# Designing a minibinder against a Lentisphaerota DUF1642 domain

A protein surface that mixes aromatic rings with acidic side chains and the occasional lysine poses an awkward problem. Covering a ring can pay, but covering the charge next to it strips away water that something has to replace. That is the situation on this largely helical site of a DUF1642 domain-containing protein from Lentisphaerota.

Target sequence: MLKFNEIQEAYDYVAFCNPGEAAAYVGKEQGRVVLIPSEMAADDQEIQAAYREIEEGEWLQIPDKYDLGLGKELVFRFAAGRLSGPEQDKVERIFSHRGAYGNWKDFLCERGLLQEWYDFSEQAEVEALKDWLDFNQVTYEDENGNVVTPSPKEW

Starting binder, 66 residues: MKKVPAFLDENGKVYAIYDGKRYYPKDDDGPIRVLKYKGKVIAKVYDEDGDVIQFVKSATLEELKQ

In silico complex, binder last:
């Protein structure tokens, strides 16, 4: 049985890496999550074993945060529900410069919102990954041990 | 490969410190990034050009209380 926690951990690993440095796959029929780890963190044997596992059968590549809309779009969604108009303008200015997330973090700390942002971000990540699994008709065990079956498609 | 120390904040979240600032796993634009993966901590340290100058494969959180 595919476990959501394994899918999320693999997503987090790939998101930690530079673009193209790692990849992760879900085997719907195989019931497996396979990480192709960074060559900076794993030896050739480990990497080749991972490639051999996904060599046959059908595998779904886990999307990155851009694919899931979890980049700065999420920042503006958080801001829209919690900040004044002038504060939202400041957030837009923050995200027009390099170092945006560091300045965003400082902005949130000043307002006592940093923990709420981390919780919101975590919930959004979980929701986006579960939506992706549902879209691809994947059955999995959630973080509480409950089996989640996909919604019927209407195409 | 050198271990990069990580810390737990008041809410139990893992972070690293660089140049007086905390960097959490979701902070992706700093000179150091940290990730907890399968009970282990890994980290990457970057130079000014964005090249990785250190990759720490693993550490446990017990090692981070020093």

The structures here are computed, so every effect on binding is a prediction rather than a measurement. Each mutant is built on the best design so far, called the reference, and compared with it. Changes always refer to the binder.

## The binder's sheet and adjoining loops

The first mutant is p.Leu35Glu + p.Tyr46Asn, on strands 4 and 5. The starting design cannot be placed reliably on the target, so neither old residue has known contacts. The pair is predicted to bind more weakly and is dropped. Its placement is also uncertain, leaving no structural explanation.

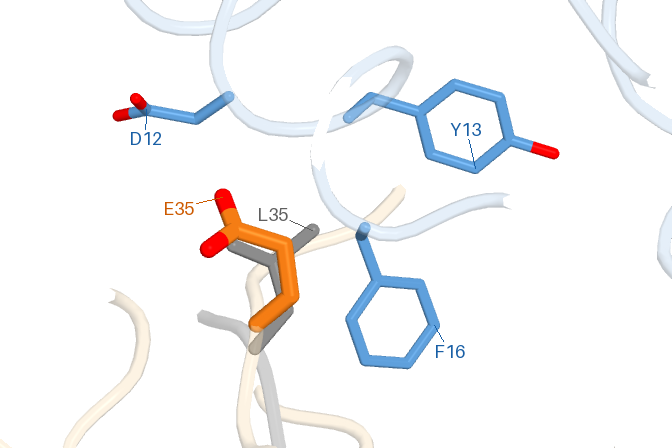
Position 35 in p.Leu35Glu with target Asp12, Tyr13 and Phe16; close-ups show the old side chain in gray, the new in orange and target residues in blue. Only one of the repeated predictions is pictured each time, with dashes for its possible hydrogen bonds; the discussion ignores those that don't recur across predictions.

Next is p.Lys44Arg on strand 5, again without trustworthy contacts for the old residue. It comes out ahead in the prediction and becomes the reference. The complex now has a credible arrangement, with Arg44 lying against target Phe16 and forming a salt bridge to target Glu21. Arginine's flat, charged guanidinium group probably suits a ring and a carboxylate side by side better than lysine's amine does.

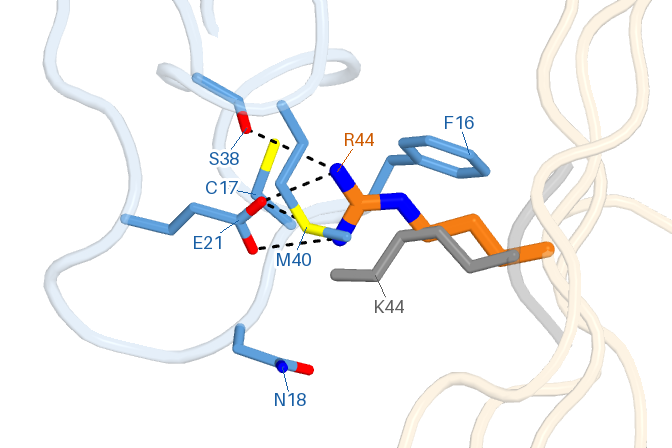
The p.Lys44Arg change with target Phe16, Cys17, Asn18, Glu21, Ser38 and Met40.

In p.Asp9Ser + p.Tyr24Glu, the strand 1 aspartate has no consistent partner, while the loop tyrosine rests on target Tyr118. Predicted binding is much weaker, and the reference stays. The mutant has no dependable docking. Trading an aromatic contact for an acid near an acidic helix is a plausible cause, though the changes are not separated.

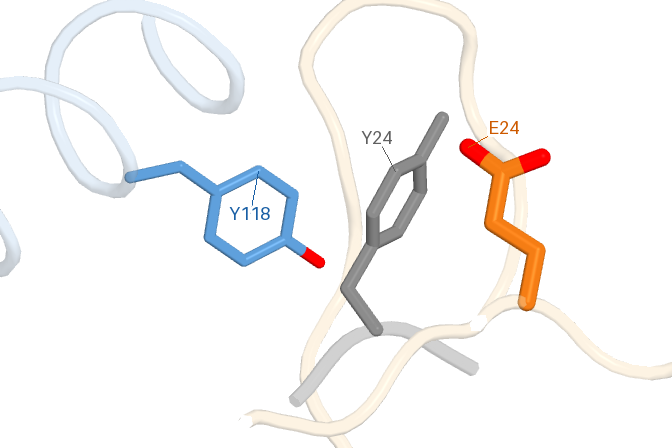
The p.Tyr24Glu change near target Tyr118, with the mutant overlaid on the earlier design's pose.

The single change p.Leu35His replaces a leucine nestled against target Asp12, Tyr13 and Phe16. It falls far behind in the prediction and is discarded. The model no longer settles on a binding mode, which suggests that this aromatic patch prefers an aliphatic side chain to a polar ring.

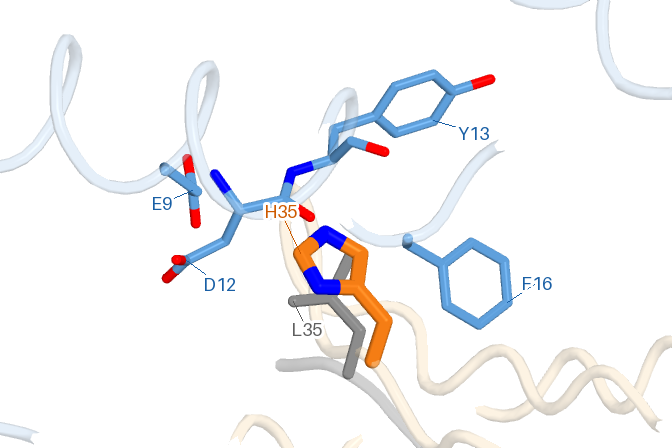
The p.Leu35His change with target Glu9, Asp12, Tyr13 and Phe16.

With p.Tyr23Glu + p.Lys38His, two light contacts are in play: the strand 3 tyrosine grazes target Lys105, and the loop lysine grazes target Glu9. The mutant is predicted to bind more weakly and is not kept. Its position is unresolved, but both changes make the binder more negative, which may be unhelpful against an acidic target.

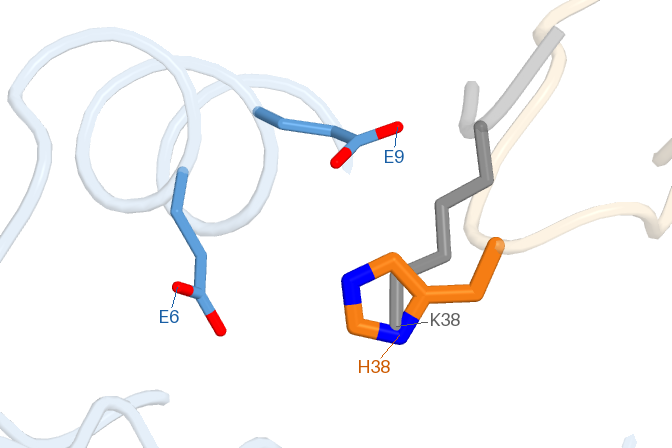
The p.Lys38His change beside target Glu6 and Glu9.

Then comes p.Arg22Gln + p.Arg33Glu. On strand 3, Arg22 hydrogen bonds through its backbone to target Lys105. On strand 4, Arg33 leans on target Phe16 and hydrogen bonds to the backbone of Phe16 and Cys17. This pair comes out behind in the prediction, so the reference holds. No reliable complex emerges. Glutamine can still offer a backbone bond, whereas glutamate cannot replace arginine's donors, making position 33 the likelier culprit.

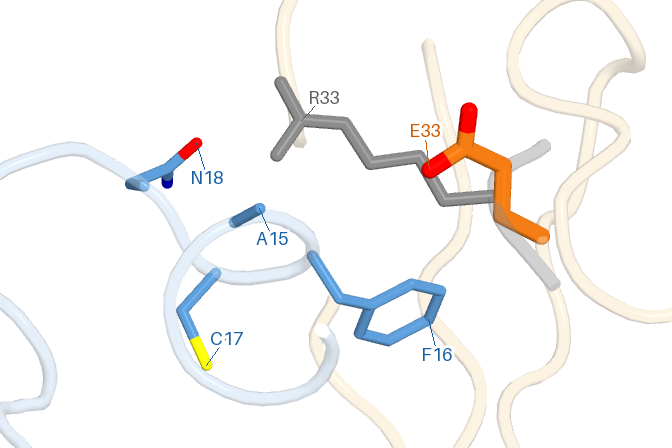
The p.Arg33Glu change with target Ala15, Phe16, Cys17 and Asn18.

## Strand 2 and the target's acidic helix

The change p.Lys13Arg alters a strand 2 lysine that makes no lasting contact with the target. The mutant is predicted to bind much more tightly and takes over as the reference. Arg13 hydrogen bonds to target Gln115, lies against Tyr118 and forms salt bridges with Asp119 and Glu122. Binder Asn11 also gains a bond to Gln115, while binder Lys26 gives up its bridge to Glu122. Since the charge is unchanged, the gain probably comes from arginine's reach and its broad spread of donors.

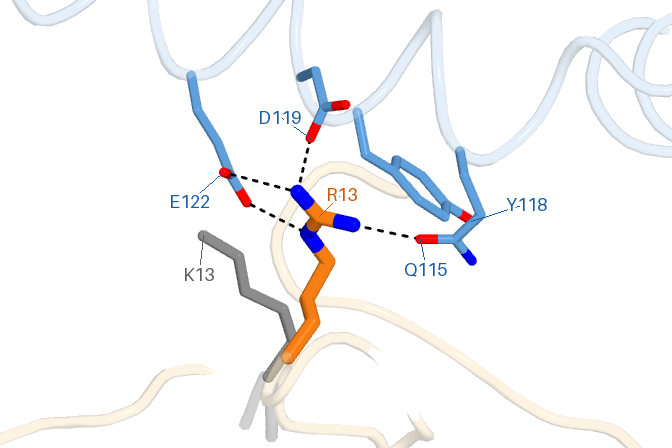
The p.Lys13Arg change with target Gln115, Tyr118, Asp119 and Glu122.

At the same position, p.Arg13Ile replaces the side chain now engaging target Gln115, Tyr118, Asp119 and Glu122. The prediction puts it far behind, and arginine stays. The binder loses its well-defined placement, presumably because a short hydrocarbon can satisfy neither the amide nor the acids.

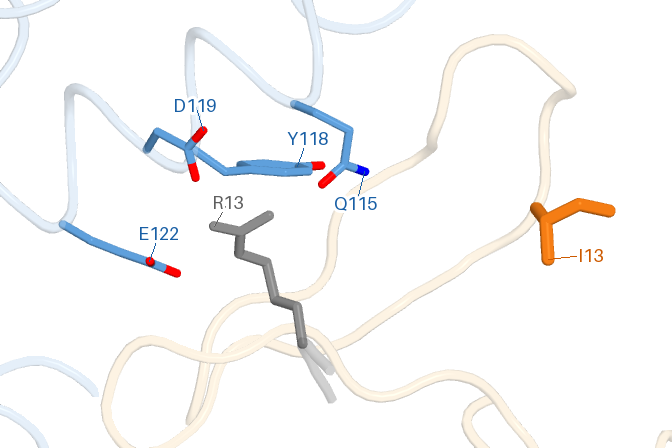
The p.Arg13Ile change, overlaid on the earlier design's pose, with target Gln115, Tyr118, Asp119 and Glu122.

## Loop contacts and nearby strands

In the current reference, binder Lys38 holds target Glu9 through both a salt bridge and a backbone hydrogen bond. The mutant p.Lys38Pro is predicted to bind much more weakly and is set aside. Proline merely rests against Glu9, and binder Tyr37 loses its contact there. Having neither a charge nor a backbone NH, proline is probably unable to stand in for either interaction.

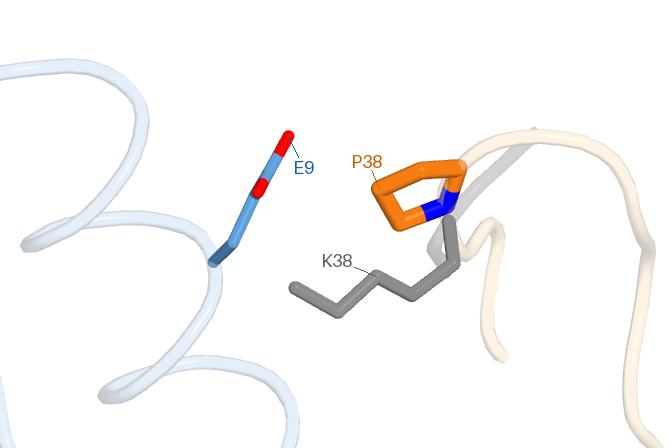
The p.Lys38Pro change beside target Glu9.

Consider p.Lys26Arg + p.Arg44Val. The loop lysine runs along target Tyr118, Ser121 and Glu122 and pairs with Glu125, while Arg44 touches target Phe16 and Cys17 and pairs with Glu21. Predicted binding weakens, leaving the reference in place. Arg26 reproduces the lysine's contacts, but Val44 keeps only Phe16. Hydrogen bonds from binder Lys38 to target Glu9 and binder Tyr46 to target Asn18 also go, although binder Tyr37 reaches target Leu35. The missing Glu21 bridge seems the best explanation.

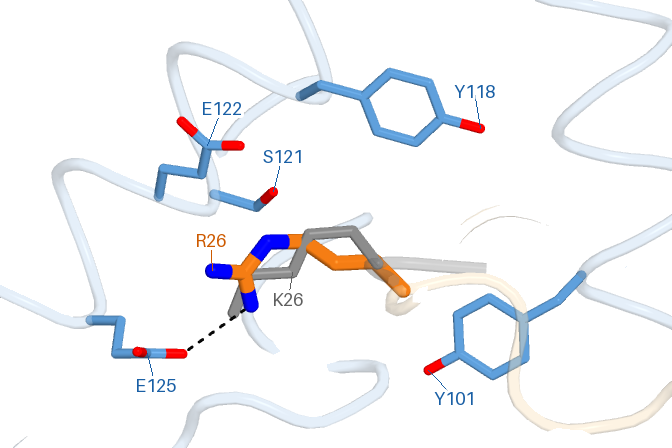
The p.Lys26Arg change with target Tyr101, Tyr118, Ser121, Glu122 and Glu125.

In p.Asp29Asn + p.Arg33Leu, the loop aspartate sits against target Tyr101, and the arginine covers target Phe16 while bonding to the nearby backbone. The mutant comes out far behind in the prediction and goes no further. It cannot be docked with confidence. Leucine might cover the ring but has no side-chain donors, though losing the aspartate's charge could matter too.

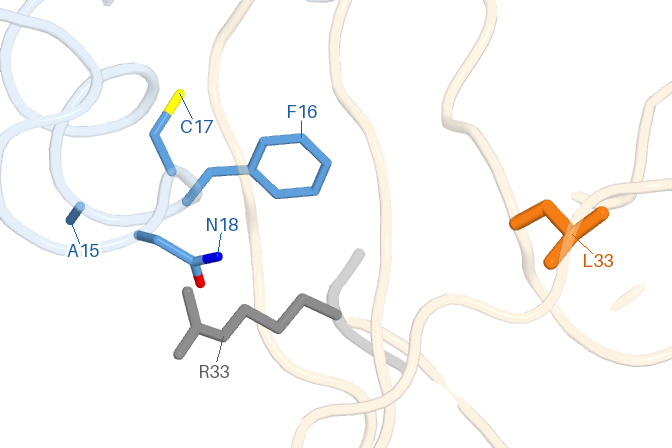
The p.Arg33Leu change, overlaid on the earlier design's pose, with target Ala15, Phe16, Cys17 and Asn18.

The pair p.Asp28Glu + p.Phe55His involves a loop aspartate that bridges to target Lys65 and touches Tyr101, and a strand 6 phenylalanine against target Phe16 and Ala41. It is predicted to bind more tightly, and both changes enter the reference. Glu28 keeps the aspartate's partners, His55 shifts to target Met40, and binder Arg33 loses its bond to the target's Cys17 backbone. The longer acid may reach Lys65 more comfortably, but neither change can be credited alone.

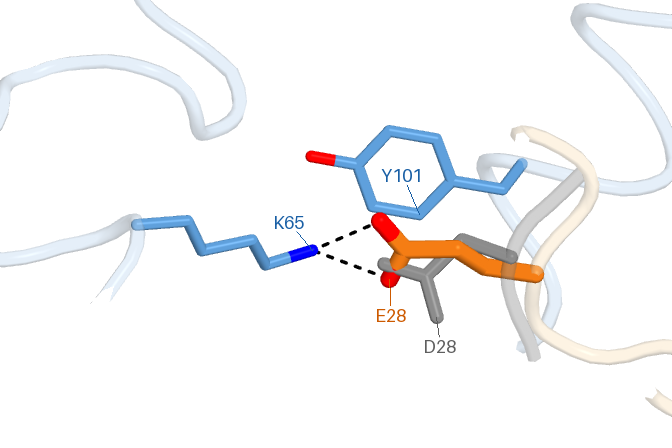
The p.Asp28Glu change with target Lys65 and Tyr101.

## Aromatic neighbors and salt bridges

For p.Leu35Phe + p.His55Val, the leucine starts against target Asp12 and Phe16, and the histidine against target Met40. The mutant comes out behind in the prediction and is not adopted. Phe35 contacts target Tyr13 and Phe16, while Val55 finds no stable partner. Binder Tyr37 picks up target Leu35, but binder Arg33 loses its bonds to the target's Ala15 and Phe16 backbone, and binder Ile42 leaves target Tyr13. The bulkier ring may be displacing its neighbors.

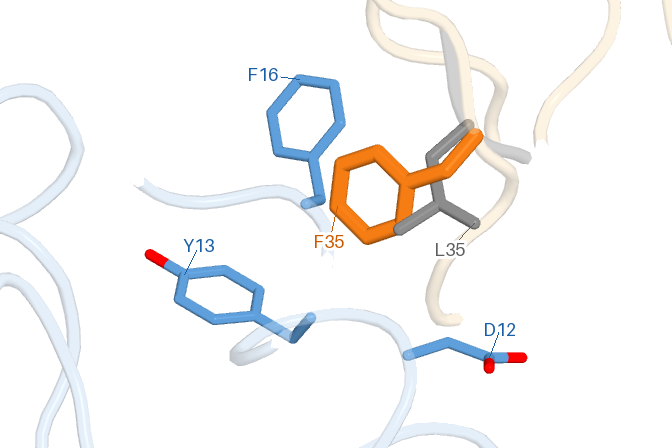
The p.Leu35Phe change with target Asp12, Tyr13 and Phe16.

On strand 4, p.Tyr37Lys replaces a ring lying against target Glu9 and Tyr13. Predicted binding is essentially unchanged, and the reference keeps tyrosine. Lys37 only brushes Tyr13. Binder Leu35 takes over from Ile42 against that ring, binder Lys38 loses its backbone bond to target Glu9, and binder Asp9 gains a bond to target Gln115. The gains and losses may simply cancel.

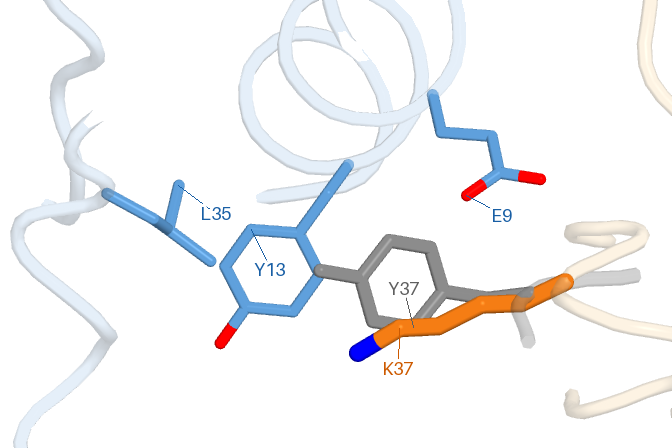
The p.Tyr37Lys change with target Glu9, Tyr13 and Leu35.

Now take p.Arg13Glu + p.Arg44Lys. Arg13 engages target Gln115, Tyr118, Asp119 and Glu122, and Arg44 engages target Phe16, Glu21 and Ser38. The mutant is predicted to bind far more weakly, so both arginines remain. No convincing complex forms. Glu13 would face like charges, and lysine was already the less favored option at 44, so both probably contribute.

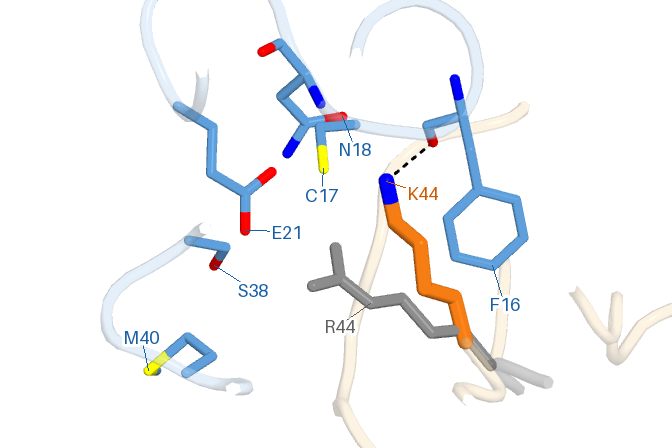
The p.Arg44Lys change with target Phe16, Cys17, Asn18, Glu21, Ser38 and Met40.

In p.Lys26Glu + p.Lys57Ala, the first lysine follows target Tyr118, Ser121 and Glu122 to pair with Glu125, and the second, on strand 6, skims target Met40. The prediction places this mutant far behind, and it is dropped. Glu26 retains only Tyr118, and Ala57 has no regular contact. Binder Asp29 gains a bond to the target's Ala100 backbone, while binder Tyr46 loses its bond to target Asn18. Repulsion from the target's Glu122 and Glu125 is the likely problem.

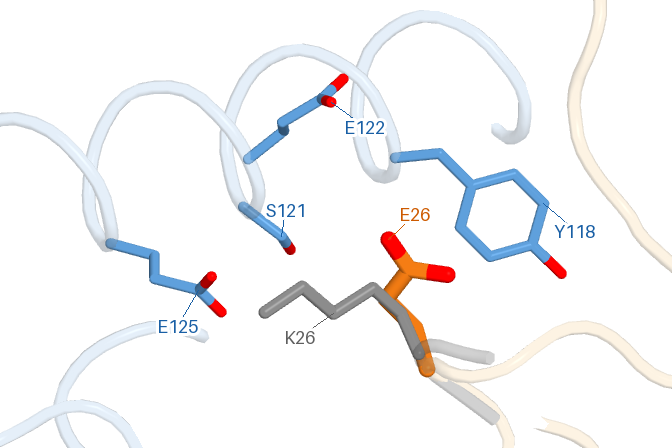
The p.Lys26Glu change with target Tyr118, Ser121, Glu122 and Glu125.

## Around the target's Phe16

Both residues in p.Ala43Val + p.Lys57Met make only glancing contact, the strand 5 alanine with target Phe16 and the lysine with target Met40. The mutant comes out ahead in the prediction and becomes the reference. Val43 still just skims Phe16, and Met57 has no persistent partner. Binder Asp29 bonds to the target's Ala100 backbone, and binder Leu35 replaces Ile42 against target Tyr13. Binder Arg33 loses its bond to the target's Phe16 backbone, and binder His55 leaves Met40. These contacts do not explain the gain, though valine's preference for strands might help.

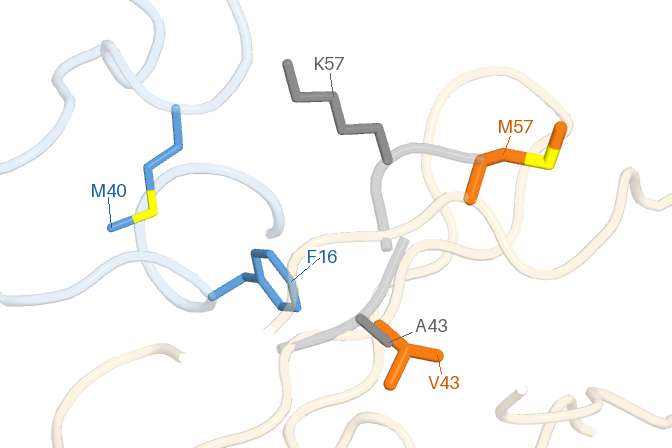
The p.Ala43Val + p.Lys57Met changes with target Phe16 and Met40.

With p.Asp9Glu + p.Leu35Phe, the aspartate begins just within reach of target Gln115, and the leucine against target Asp12, Tyr13 and Phe16. Much weaker binding is predicted, and the reference stands. Phe35 keeps the leucine's partners, while binder Glu9 has none. Binder Tyr24 gains a bond to target Glu122. Binder Lys26 pairs with target Asp12 but leaves Tyr118 and Ser121, and binder Asn11 releases Gln115. This suggests a shifted fit, with either change possibly responsible.

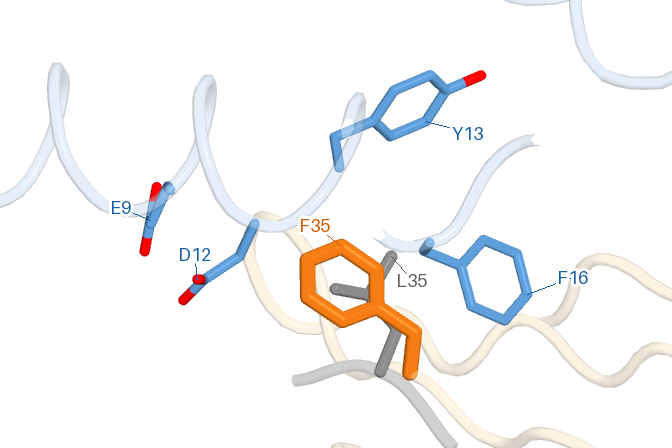
The p.Leu35Phe change with target Glu9, Asp12, Tyr13 and Phe16.

In p.Arg33Glu + p.Ile42Leu, both old residues touch target Phe16, the isoleucine from strand 5, and the arginine also bonds to the target's Ala15 backbone. This mutant lands far behind in the prediction and is not kept. Both new side chains still reach Phe16, but the Ala15 bond disappears. Binder Lys26 also comes away from target Tyr118 and Glu122, and binder Asp29 from Ala100. Every mutant lacking Arg33 points to a need for its donors, although none changes it alone.

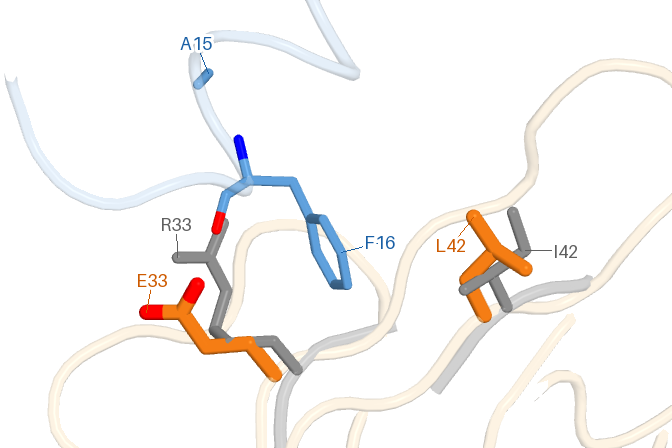
The p.Arg33Glu + p.Ile42Leu changes with target Ala15 and Phe16.

## What the target asks of a binder

The best design overall carries p.Lys13Arg + p.Asp28Glu + p.Ala43Val + p.Lys44Arg + p.Phe55His + p.Lys57Met. It is predicted to bind much more tightly than the start, with a confidently modeled interface.

Final sequence: MKKVPAFLDENGRVYAIYDGKRYYPKDEDGPIRVLKYKGKVIVRVYDEDGDVIQHVMSATLEELKQ

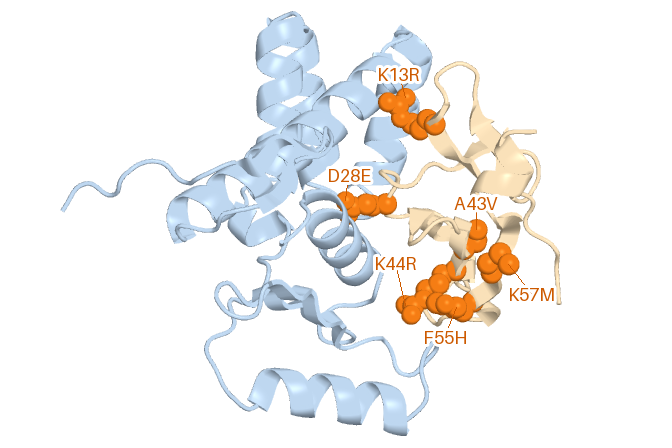
The final complex, with the target in pale blue, the binder in pale orange and side chains that differ from the start as orange spheres.

Most clearly, the predictions favor arginine where a target ring adjoins an acid: binder position 13 at Tyr118, Asp119 and Glu122, and position 44 at Phe16 and Glu21. Lysine does less well at both. They also favor positive side chains at binder position 26, facing target Glu125, and at 38, whose backbone bonds to target Glu9.

Around target Tyr13 and Phe16, the preferred arrangement is leucine at binder position 35, with Ile42 alongside and Arg33 bonding to the target backbone. Binder Tyr24 covers target Tyr118, while position 37 accepts either tyrosine or lysine. Acids fit on the binder's loop at 27 to 29, which meets target Lys105, Lys65 and Tyr101.

The predictions argue against histidine or phenylalanine at binder position 35, isoleucine at 13 and proline at 38. Acids at 13, 24, 26, 33 and 35 are also disfavored. The evidence for those acids and for phenylalanine comes only from paired changes, so it is less certain.